# Minibinder variants against a DUF6630 protein

The target is a DUF6630 domain-containing protein from Bacteroidales.

Target sequence: MNYKTMLAKVLGEKELMEMNVQTIKDDESLFYKLVDKNFLLIVDWSGEDRQGMLYNFFNNRLQSMLGVQLVVSEDEVYQKYNQEIEEPKRGDFIPFALSYFDKQLEKLGARVVLLDLENDTYNILVAYKKDAKKLKSIKSDFWKLSTLEQKQGRVVISITCPNCKDFACYDMLIEEESNMANEKCEVCGTLFWDENANEVVEMEKTYY

Starting minibinder: RRFFLEELFEALKSASSQEELHRFAVEAIAYFRENGASPSDEKATEAMLETFEKSDSPEARAQAAVLRLILKVMRR

Computed backbone of the complex, before any changes:
């Protein structure tokens, strides 16, 4: 695997030089060096070790890679979590916070990237926005990298009418599906959703 | 942005299955919600819709349904 090509997407120019990639023996050596240099953050599934851990990591990465800082305060993610999550459960905070910071980073030209080690940790990197999709195409047994999907809370629904075969397509907010009560085929009148907005025909759905 | 619309319309013309039409719709809708659309994008899409609406084929009707949905997204 060419480590330099991968690392150029998640490190600033000076940081890439500091890694001295020619001396790196294997995947685990690279991983722990990234952790040691604070280029990769390990966070337990159950929460931060201390308040501000994620904020400081992302702010430092932005400064090093792009020369910018987060425009939100350290406290804002906790305030939004408490406002938006009515019955928080253990394990809810980190996914929420990562989604929150990914939106902030995207505005500044970066993305949150996760390394999936198939364990109970989040292994977090920051990529340049322009390079983020390229990380998904890297083939490695170890470097299973992905971006967070930025969900818009919407659904596209496609229906081929079972009676007349006419094609219908819809785009809506997920919560608006309840408004589809009594919607039917424009051509033949075959019902697609009943009076309680239950689906009564086969539908293809993509949430985005 | 103009280059994207021409490629979009060529892809739609070749989409014939429900799966192809659905995938096309998802990609186009997500794009225009994220990036917006210019008045020129809207007018070009309206013109293409008229072309499909004049055809009486089931394929053209399905393609028109997708374009109507895209237009609704562009106008928001």
């Amino acid at each position: 695997m060419n480590y330099k090509t991968m690392l150029a997407k998640v490190l600033g120019e000076k940081e890439l030089m500091e890694m001295n990639v020619q001396t790196i023996k294997d995947d685990e050596s690279l991983f722990y060096k990234l952790v040691d240099k604070n280029f990769l953050l390990i966070v337990d599934w159950s929460g931060e070790d201390r308040q501000g851990m994620l904020y400081n990591f992302f702010n430092n990465r932005l400064q090093s890679m792009l020369g910018v800082q987060l425009v939100v305060s350290e406290d804002e993610v906790y305030q939004k979590y408490n406002q938006e999550i009515e019955e928080p459960k253990r394990g809810d905070f980190i996914p929420f916070a990562l989604s929150y910071f990914d939106k902030q980073l995207e505005k500044l030209g970066a993305r949150v990237v996760l390394l999936d080690l198939e364990n109970d940790t989040y292994n977090i990197l920051v990529a340049y926005k322009k390079d983020a999709k390229k990380l998904k195409s890297i083939k490695s047994d170890f470097w299973k990298l992905s971006t967070l999907e930025q969900k818009q809370g919407r659904v596209v629904i496609s229906i081929t009418c079972p009676n007349c075969k006419d094609f219908a397509c819809y785009d809506m907010l997920i919560e608006e599906e309840s408004n589809m009560a009594n919607e039917k085929c424009e051509v033949c009148g075959t019902l697609f959703w009943d009076e309680n907005a239950n689906e009564v025909v086969e539908m293809e759905k993509t949430y985005y | 942005r103009r280059f994207f619309l021409e490629e979009l319309f060529e892809a739609l013309k070749s989409a014939s299955s429900q799966e192809e039409l659905h995938r096309f719709a998802v990609e186009a809708i997500a794009y225009f919600r994220e990036n917006g659309a210019s008045p020129s994008d809207e007018k070009a899409t309206e013109a293409m819709l008229e072309t499909f609406e004049k055809s009486d084929s089931p394929e053209a009707r399905a393609q028109a349904a997708v374009l109507r949905l895209i237009l609704k997204v562009m106008r928001r």

Nothing here is measured: all structures and effects on binding are a model's predictions.

## 1. N35E

The predicted effect of N35E on binding is about neutral. Binder N35, in helix 2, has no lasting contact with the target, while glutamate forms a salt bridge with target K133. The ion pair may be too exposed to water to add much, and the starting design stays.

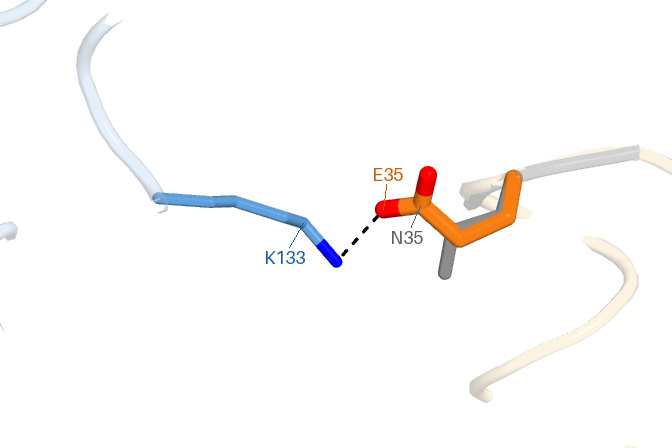
N35E near target K133, with the old side chain in gray, the new one in orange and the target residue in blue. Only one of the repeated predictions is pictured each time, with dashes for its possible hydrogen bonds; the discussion ignores those that don't recur across predictions.

## 2. E34D

E34D, compared with the starting design, is predicted to enhance affinity for the target. Binder E34, in helix 2, has no regular partner, and the shorter aspartate only grazes target K133. More changes elsewhere. Binder R33 gives up its salt bridge with target D171 and leaves the like-charged target R154 to rest against target Q152. The binder's C-terminal R76 takes over the contacts with D171 and R154. The gain may come from this rearrangement, since D34's own contact explains little. E34D is carried forward.

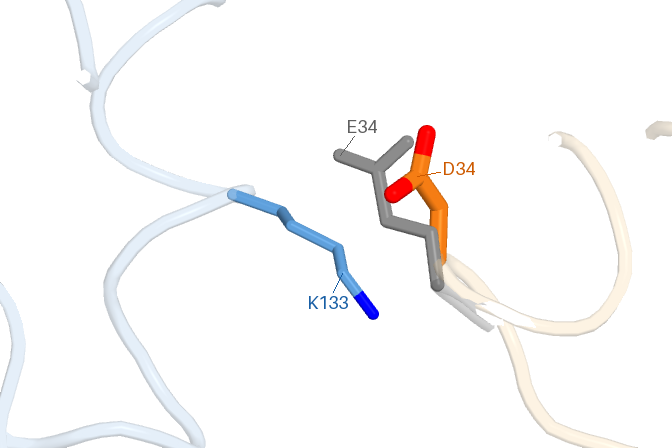
E34D near target K133, with the old binder overlaid on the new pose.

## 3. Q18Y

According to the prediction, the Q18Y variant binds worse than the best design so far. Binder Q18, in helix 2, lies against target S158 and F167 and hydrogen-bonds to target T160, including its backbone. Tyrosine still touches T160 and F167 but bonds to the backbone of target K165 instead. A glutamine amide can both donate and accept hydrogen bonds, which probably suits this target strand better than a bulky ring does. Q18 stays.

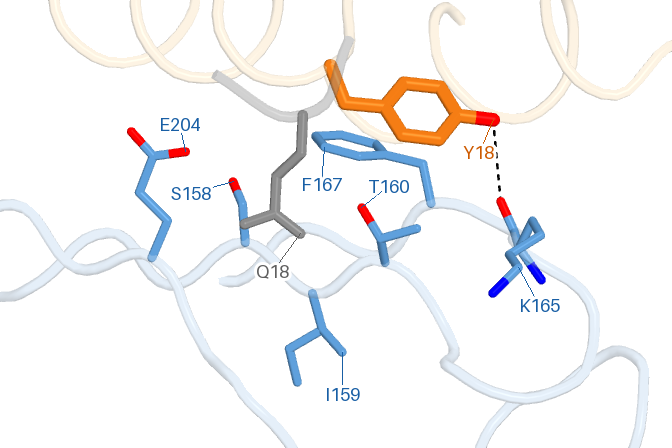
Q18Y with target S158, T160, K165 and F167.

## 4. H22N

In the H22N variant, predicted binding is greatly diminished. Binder H22, in helix 2, sits against target V156, S158, E204 and K205 and hydrogen-bonds to S158 and T206, linking two strands. Asparagine keeps the S158 bond and adds bonds to the backbone of V156 and E204, but it loses the T206 bond and much of the packing. Binder Q18 also shifts from the backbone of target T160 to that of S158, and binder R61 loses its salt bridge with target D166. New hydrogen bonds apparently cannot replace the fit of the ring, and the swap is dropped.

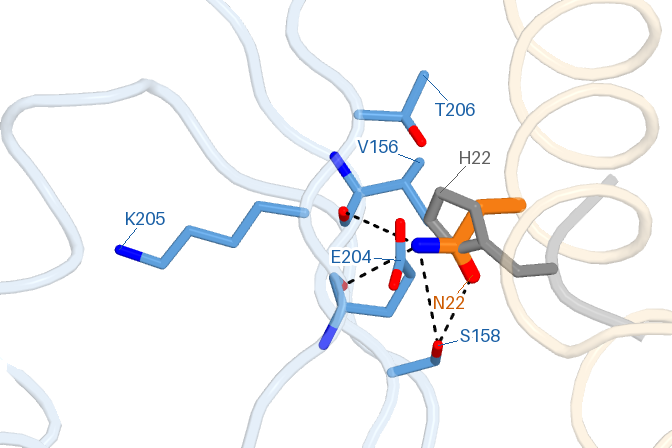
H22N with target V156, S158, E204, K205 and T206.

## 5. I29V

Introduced into the best design so far, I29V is predicted to roughly preserve binding. At this helix 2 position, isoleucine and valine both lean on target Y208, so the smaller branched side chain seems sufficient. Binder R33 moves from target Q152 to Y208, and binder V66 loses touch with target F167. With no net advantage, the swap is not kept.

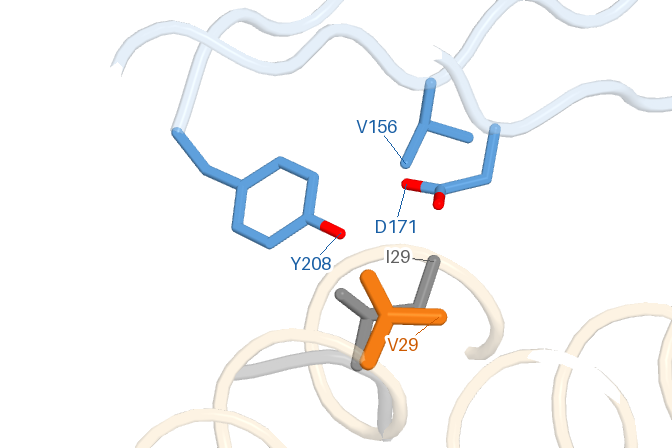
I29V with target V156, D171 and Y208, the old binder overlaid on the new pose.

## 6. Q18K

The computed effect of Q18K is unfavorable for binding. Lysine stays against target F167 and reaches the backbone of target K165, but it lacks the glutamine's hydrogen bonds to target T160 and its contact with S158. Binder V66 also comes away from F167. As with tyrosine, a bond to K165 looks like a poor exchange for those to T160, and Q18 stays.

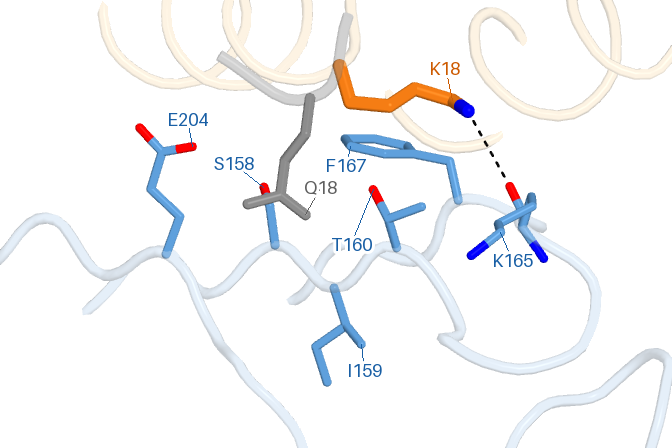
Q18K with target S158, T160, K165 and F167.

## 7. L21K

L21K, compared with the best design so far, is predicted to leave affinity about the same. Binder L21, in helix 2, rests on target F167, and so does lysine. Its long hydrocarbon stem can plausibly cover the ring while the charged tip stays in water. The swap is tolerated but not carried forward.

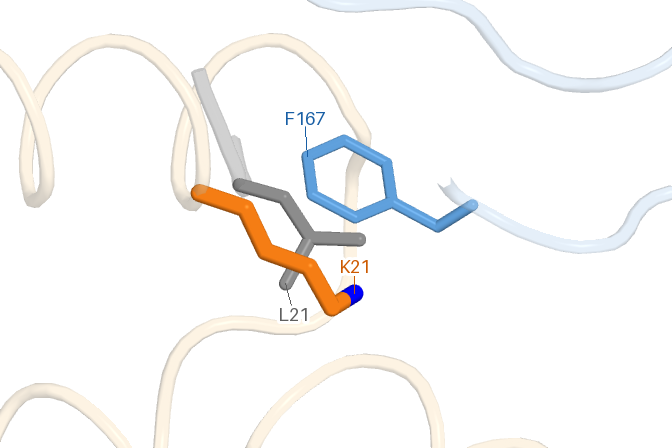
L21K beside target F167.

## 8. L69I

According to the prediction, the L69I variant binds less well than the best design so far. Binder L69, in helix 4, spans target C169, Y170 and D171, whereas isoleucine reaches only C169, and the binder shifts on the target. Binder I29 and A30 gain contacts with target V156 and Y208, respectively. However, binder Q18 loses its bond to the backbone of target T160, and binder R76 leaves target R154 and D171. Branching closer to the backbone probably keeps isoleucine from lying along this strand as leucine does. L69 stays.

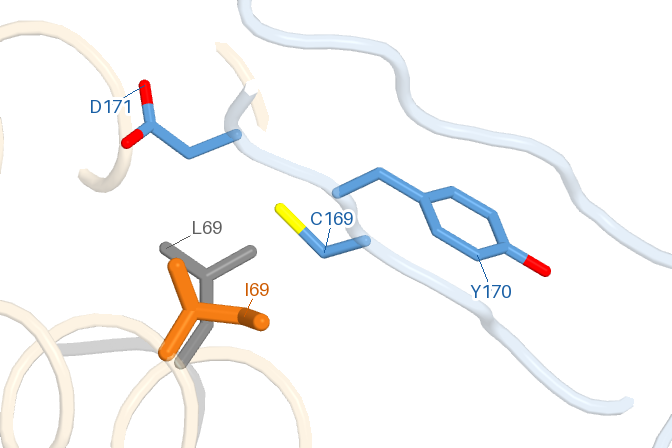
L69I with target C169, Y170 and D171, the old binder overlaid on the new pose.

## 9. Q18M

With Q18M, modelled binding is diminished. Methionine is close to glutamine in size and lies against target S158, I159, T160 and F167, but it makes no hydrogen bond to T160. Tyrosine, lysine and methionine all lose that bonding and all fare worse, which suggests that filling the space is not enough here. The swap is dropped.

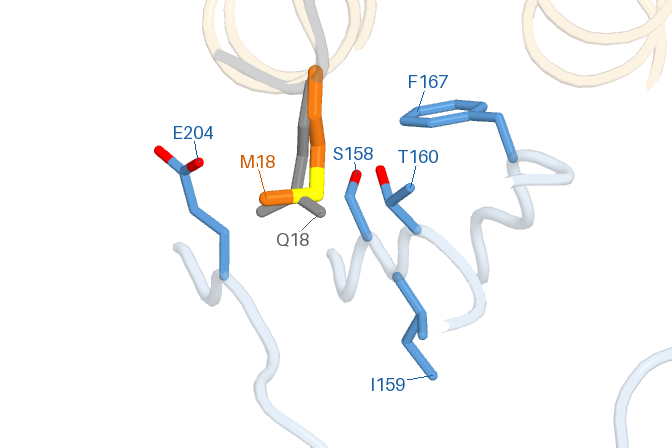
Q18M with target S158, I159, T160 and F167, the old binder overlaid on the new pose.

## 10. H22K

Built into the best design so far, H22K is predicted to loosen binding severely. The variant cannot be placed reliably on the target, so its contacts are unknown. A flexible, charged lysine presumably cannot reproduce the way the flat histidine ring fits against target V156 while bonding to target S158 and T206. H22 stays.

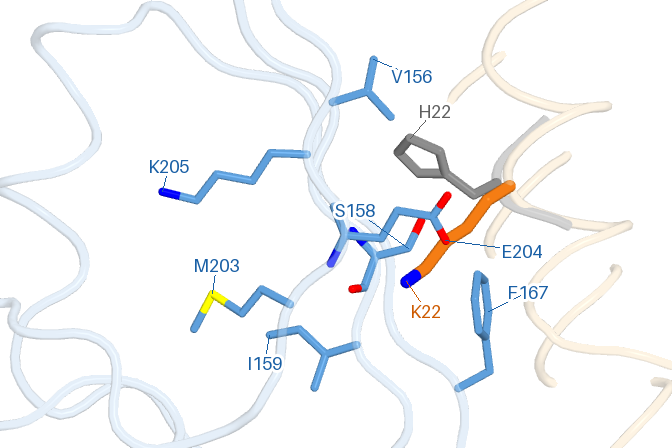
H22K overlaid on the earlier design's pose, with target V156, S158, E204 and K205.

## 11. N35E with D34 in place

On the design that now carries E34D, the predicted effect of N35E is unfavorable for binding. Glutamate again makes a salt bridge with target K133, where asparagine has no lasting contact. This time binder R76 loses target R154 and D171, and binder R33 returns to them, largely undoing the rearrangement seen with E34D. That reversal may contribute, as may repulsion between binder D34 and E35. The swap is dropped, and it shows that a change that is neutral in one design can be costly in a close relative.

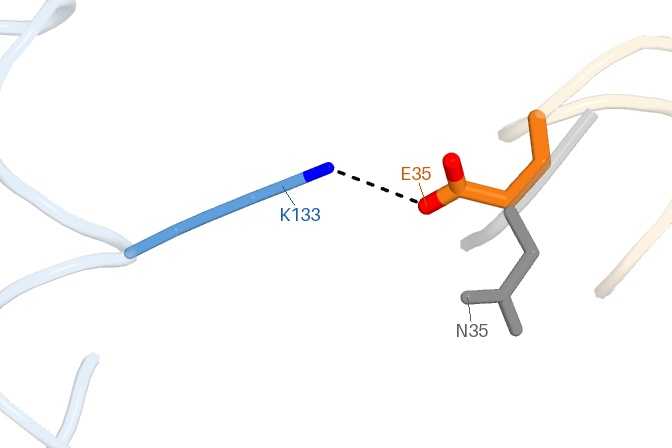
N35E beside target K133.

## 12. L21I

L21I, compared with the best design so far, is predicted to reduce affinity. Isoleucine keeps the contact with target F167, but the binder settles in a different position. Binder V66 loses F167, binder R33 replaces R76 against target R154, and binder A30 meets target Y208. Since unbranched lysine is tolerated at position 21, the likely problem is isoleucine's branch next to the backbone. L21 stays.

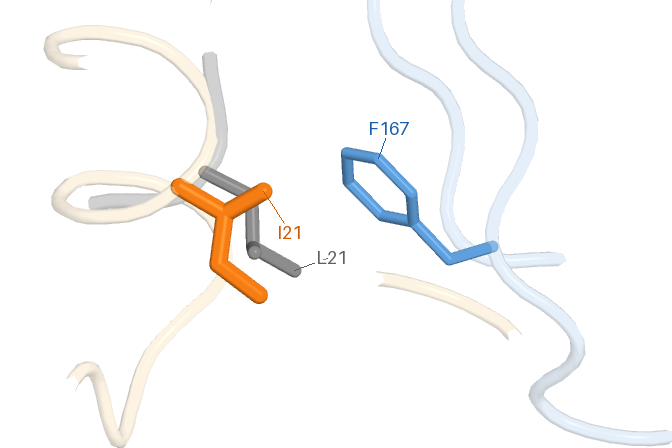
L21I beside target F167, with the old binder overlaid on the new pose.

## 13. R76L

According to the prediction, the R76L variant binds about as well as the best design so far. Binder R76, in the terminal loop, forms a salt bridge with target D171 and a hydrogen bond with target Y208, but it also lies against the like-charged target R154. Leucine holds none of these contacts. Binder R33 steps in at D171 and R154, which may offset the loss. The swap is not kept.

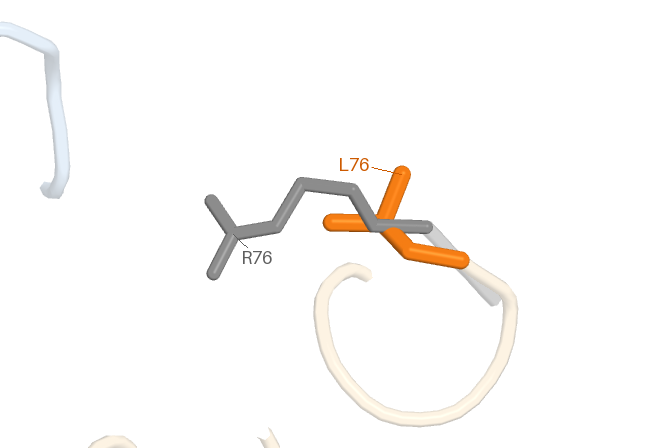
R76L with the old binder overlaid on the new pose and no target residue near enough to draw.

## 14. H22E

In the H22E variant, expected binding is sharply diminished, and no trustworthy bound arrangement emerges. The histidine it replaces lies against target V156 and E204, so glutamate would bring a negative charge next to both a nonpolar side chain and an acidic one. Charge is unlikely to be the whole explanation, because asparagine and lysine also do badly here. The swap is dropped.

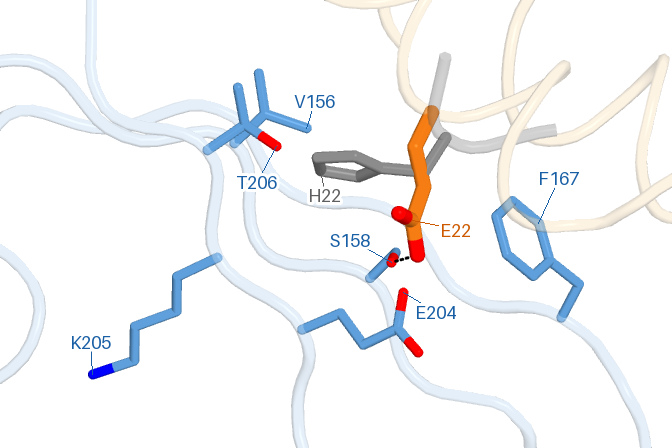
H22E with target V156, S158, E204, K205 and T206.

## 15. R76Y

Placed in the best design so far, R76Y is predicted to loosen binding. Tyrosine gives up the arginine's contacts with target R154, D171 and Y208 and finds no stable partner. Binder R33 leaves target Q152 and moves to R154 and D171. Much the same handover occurs with the neutral R76L, so the contacts do not clearly explain why tyrosine does worse. R76 stays.

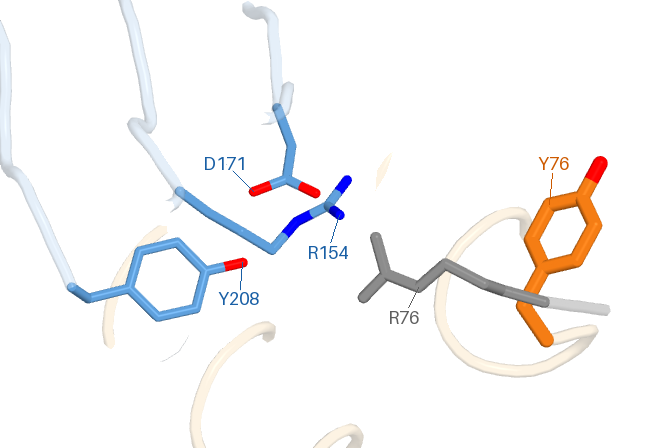
R76Y with target R154, D171 and Y208.

## 16. H22D

The computed effect of H22D is strongly unfavorable for binding. The binder's position is too uncertain for contacts to be read. Aspartate is short and charged, and it probably cannot span target S158 and T206 or cover target V156 as histidine does. Loss of the ring is common to all the swaps at this position, and H22 stays.

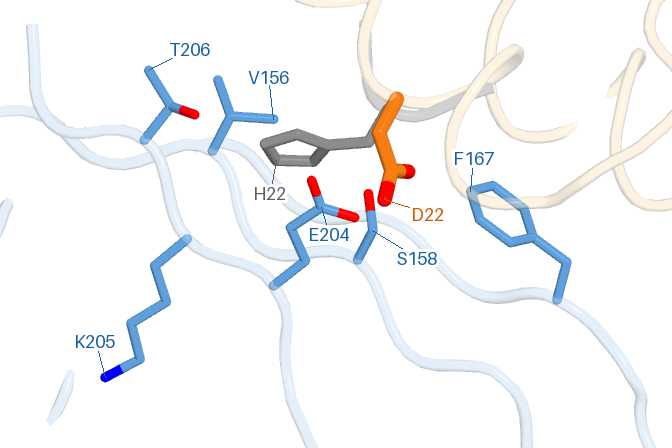
H22D overlaid on the earlier design's pose, with target V156, S158, E204 and T206.

## 17. A30V

A30V, compared with the best design so far, is predicted to enhance affinity for the target. Binder A30, in helix 2, makes no consistent contact, while the larger valine reaches target Y208. Binder R33 also moves from target Q152 onto Y208. Together with binder I29, they gather around the tyrosine, and better burial of its ring is the likely source of the gain. A30V is carried forward.

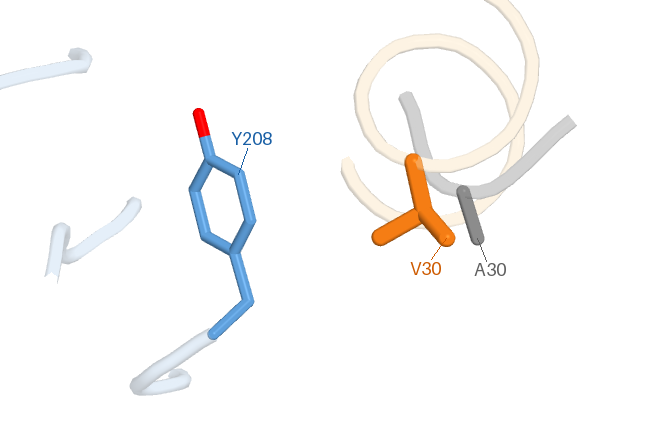
A30V beside target Y208.

## The resulting design

The best design overall is A30V/E34D. It is predicted to bind better than the starting design, and its interface is modelled with confidence.

Final sequence: RRFFLEELFEALKSASSQEELHRFAVEAIVYFRDNGASPSDEKATEAMLETFEKSDSPEARAQAAVLRLILKVMRR

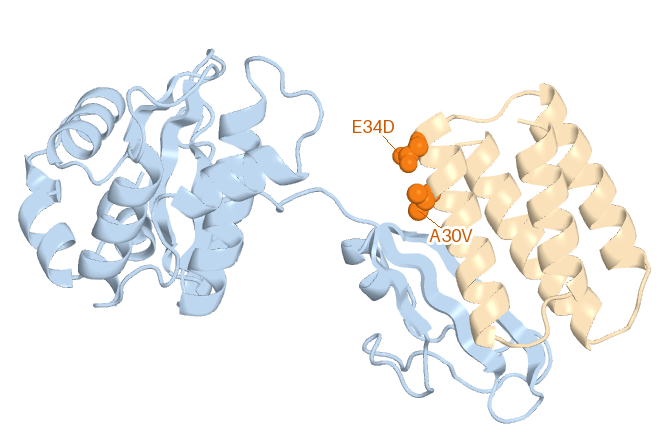
The whole final complex, with the target in pale blue, the binder in pale orange and the A30V/E34D side chains as orange spheres.

## What this target wants from a binder

The predictions favor a binder that lays helices 2 and 4 across the target's strands and holds them with two polar anchors. The most sensitive is binder H22, whose ring combines packing with hydrogen bonds to target S158 and T206. Asparagine, lysine, glutamate and aspartate all do far worse there. The other is binder Q18, whose amide bonds to target T160 in a way that tyrosine, lysine and methionine do not.

Around these anchors, the predictions favor nonpolar contact of a suitable shape. Binder L21, A62 and V66 cover target F167, binder V26 meets target V156 and T206, and binder L69 lies along target C169 to D171. Isoleucine is best avoided at binder positions 21 and 69, although lysine is tolerated at 21. Target Y208 suits branched hydrophobic residues, with isoleucine or valine at binder position 29 and valine preferred over alanine at 30.

Charged contacts are a less dependable guide. Binder R61 pairs with target D166 but is never varied. Binder R76 pairs with target D171, yet leucine can replace it with little predicted change, while tyrosine is disfavored. Aspartate is favored over glutamate at binder position 34, perhaps indirectly. Glutamate at binder position 35 brings no predicted gain despite its salt bridge with target K133, and it is best avoided next to binder D34.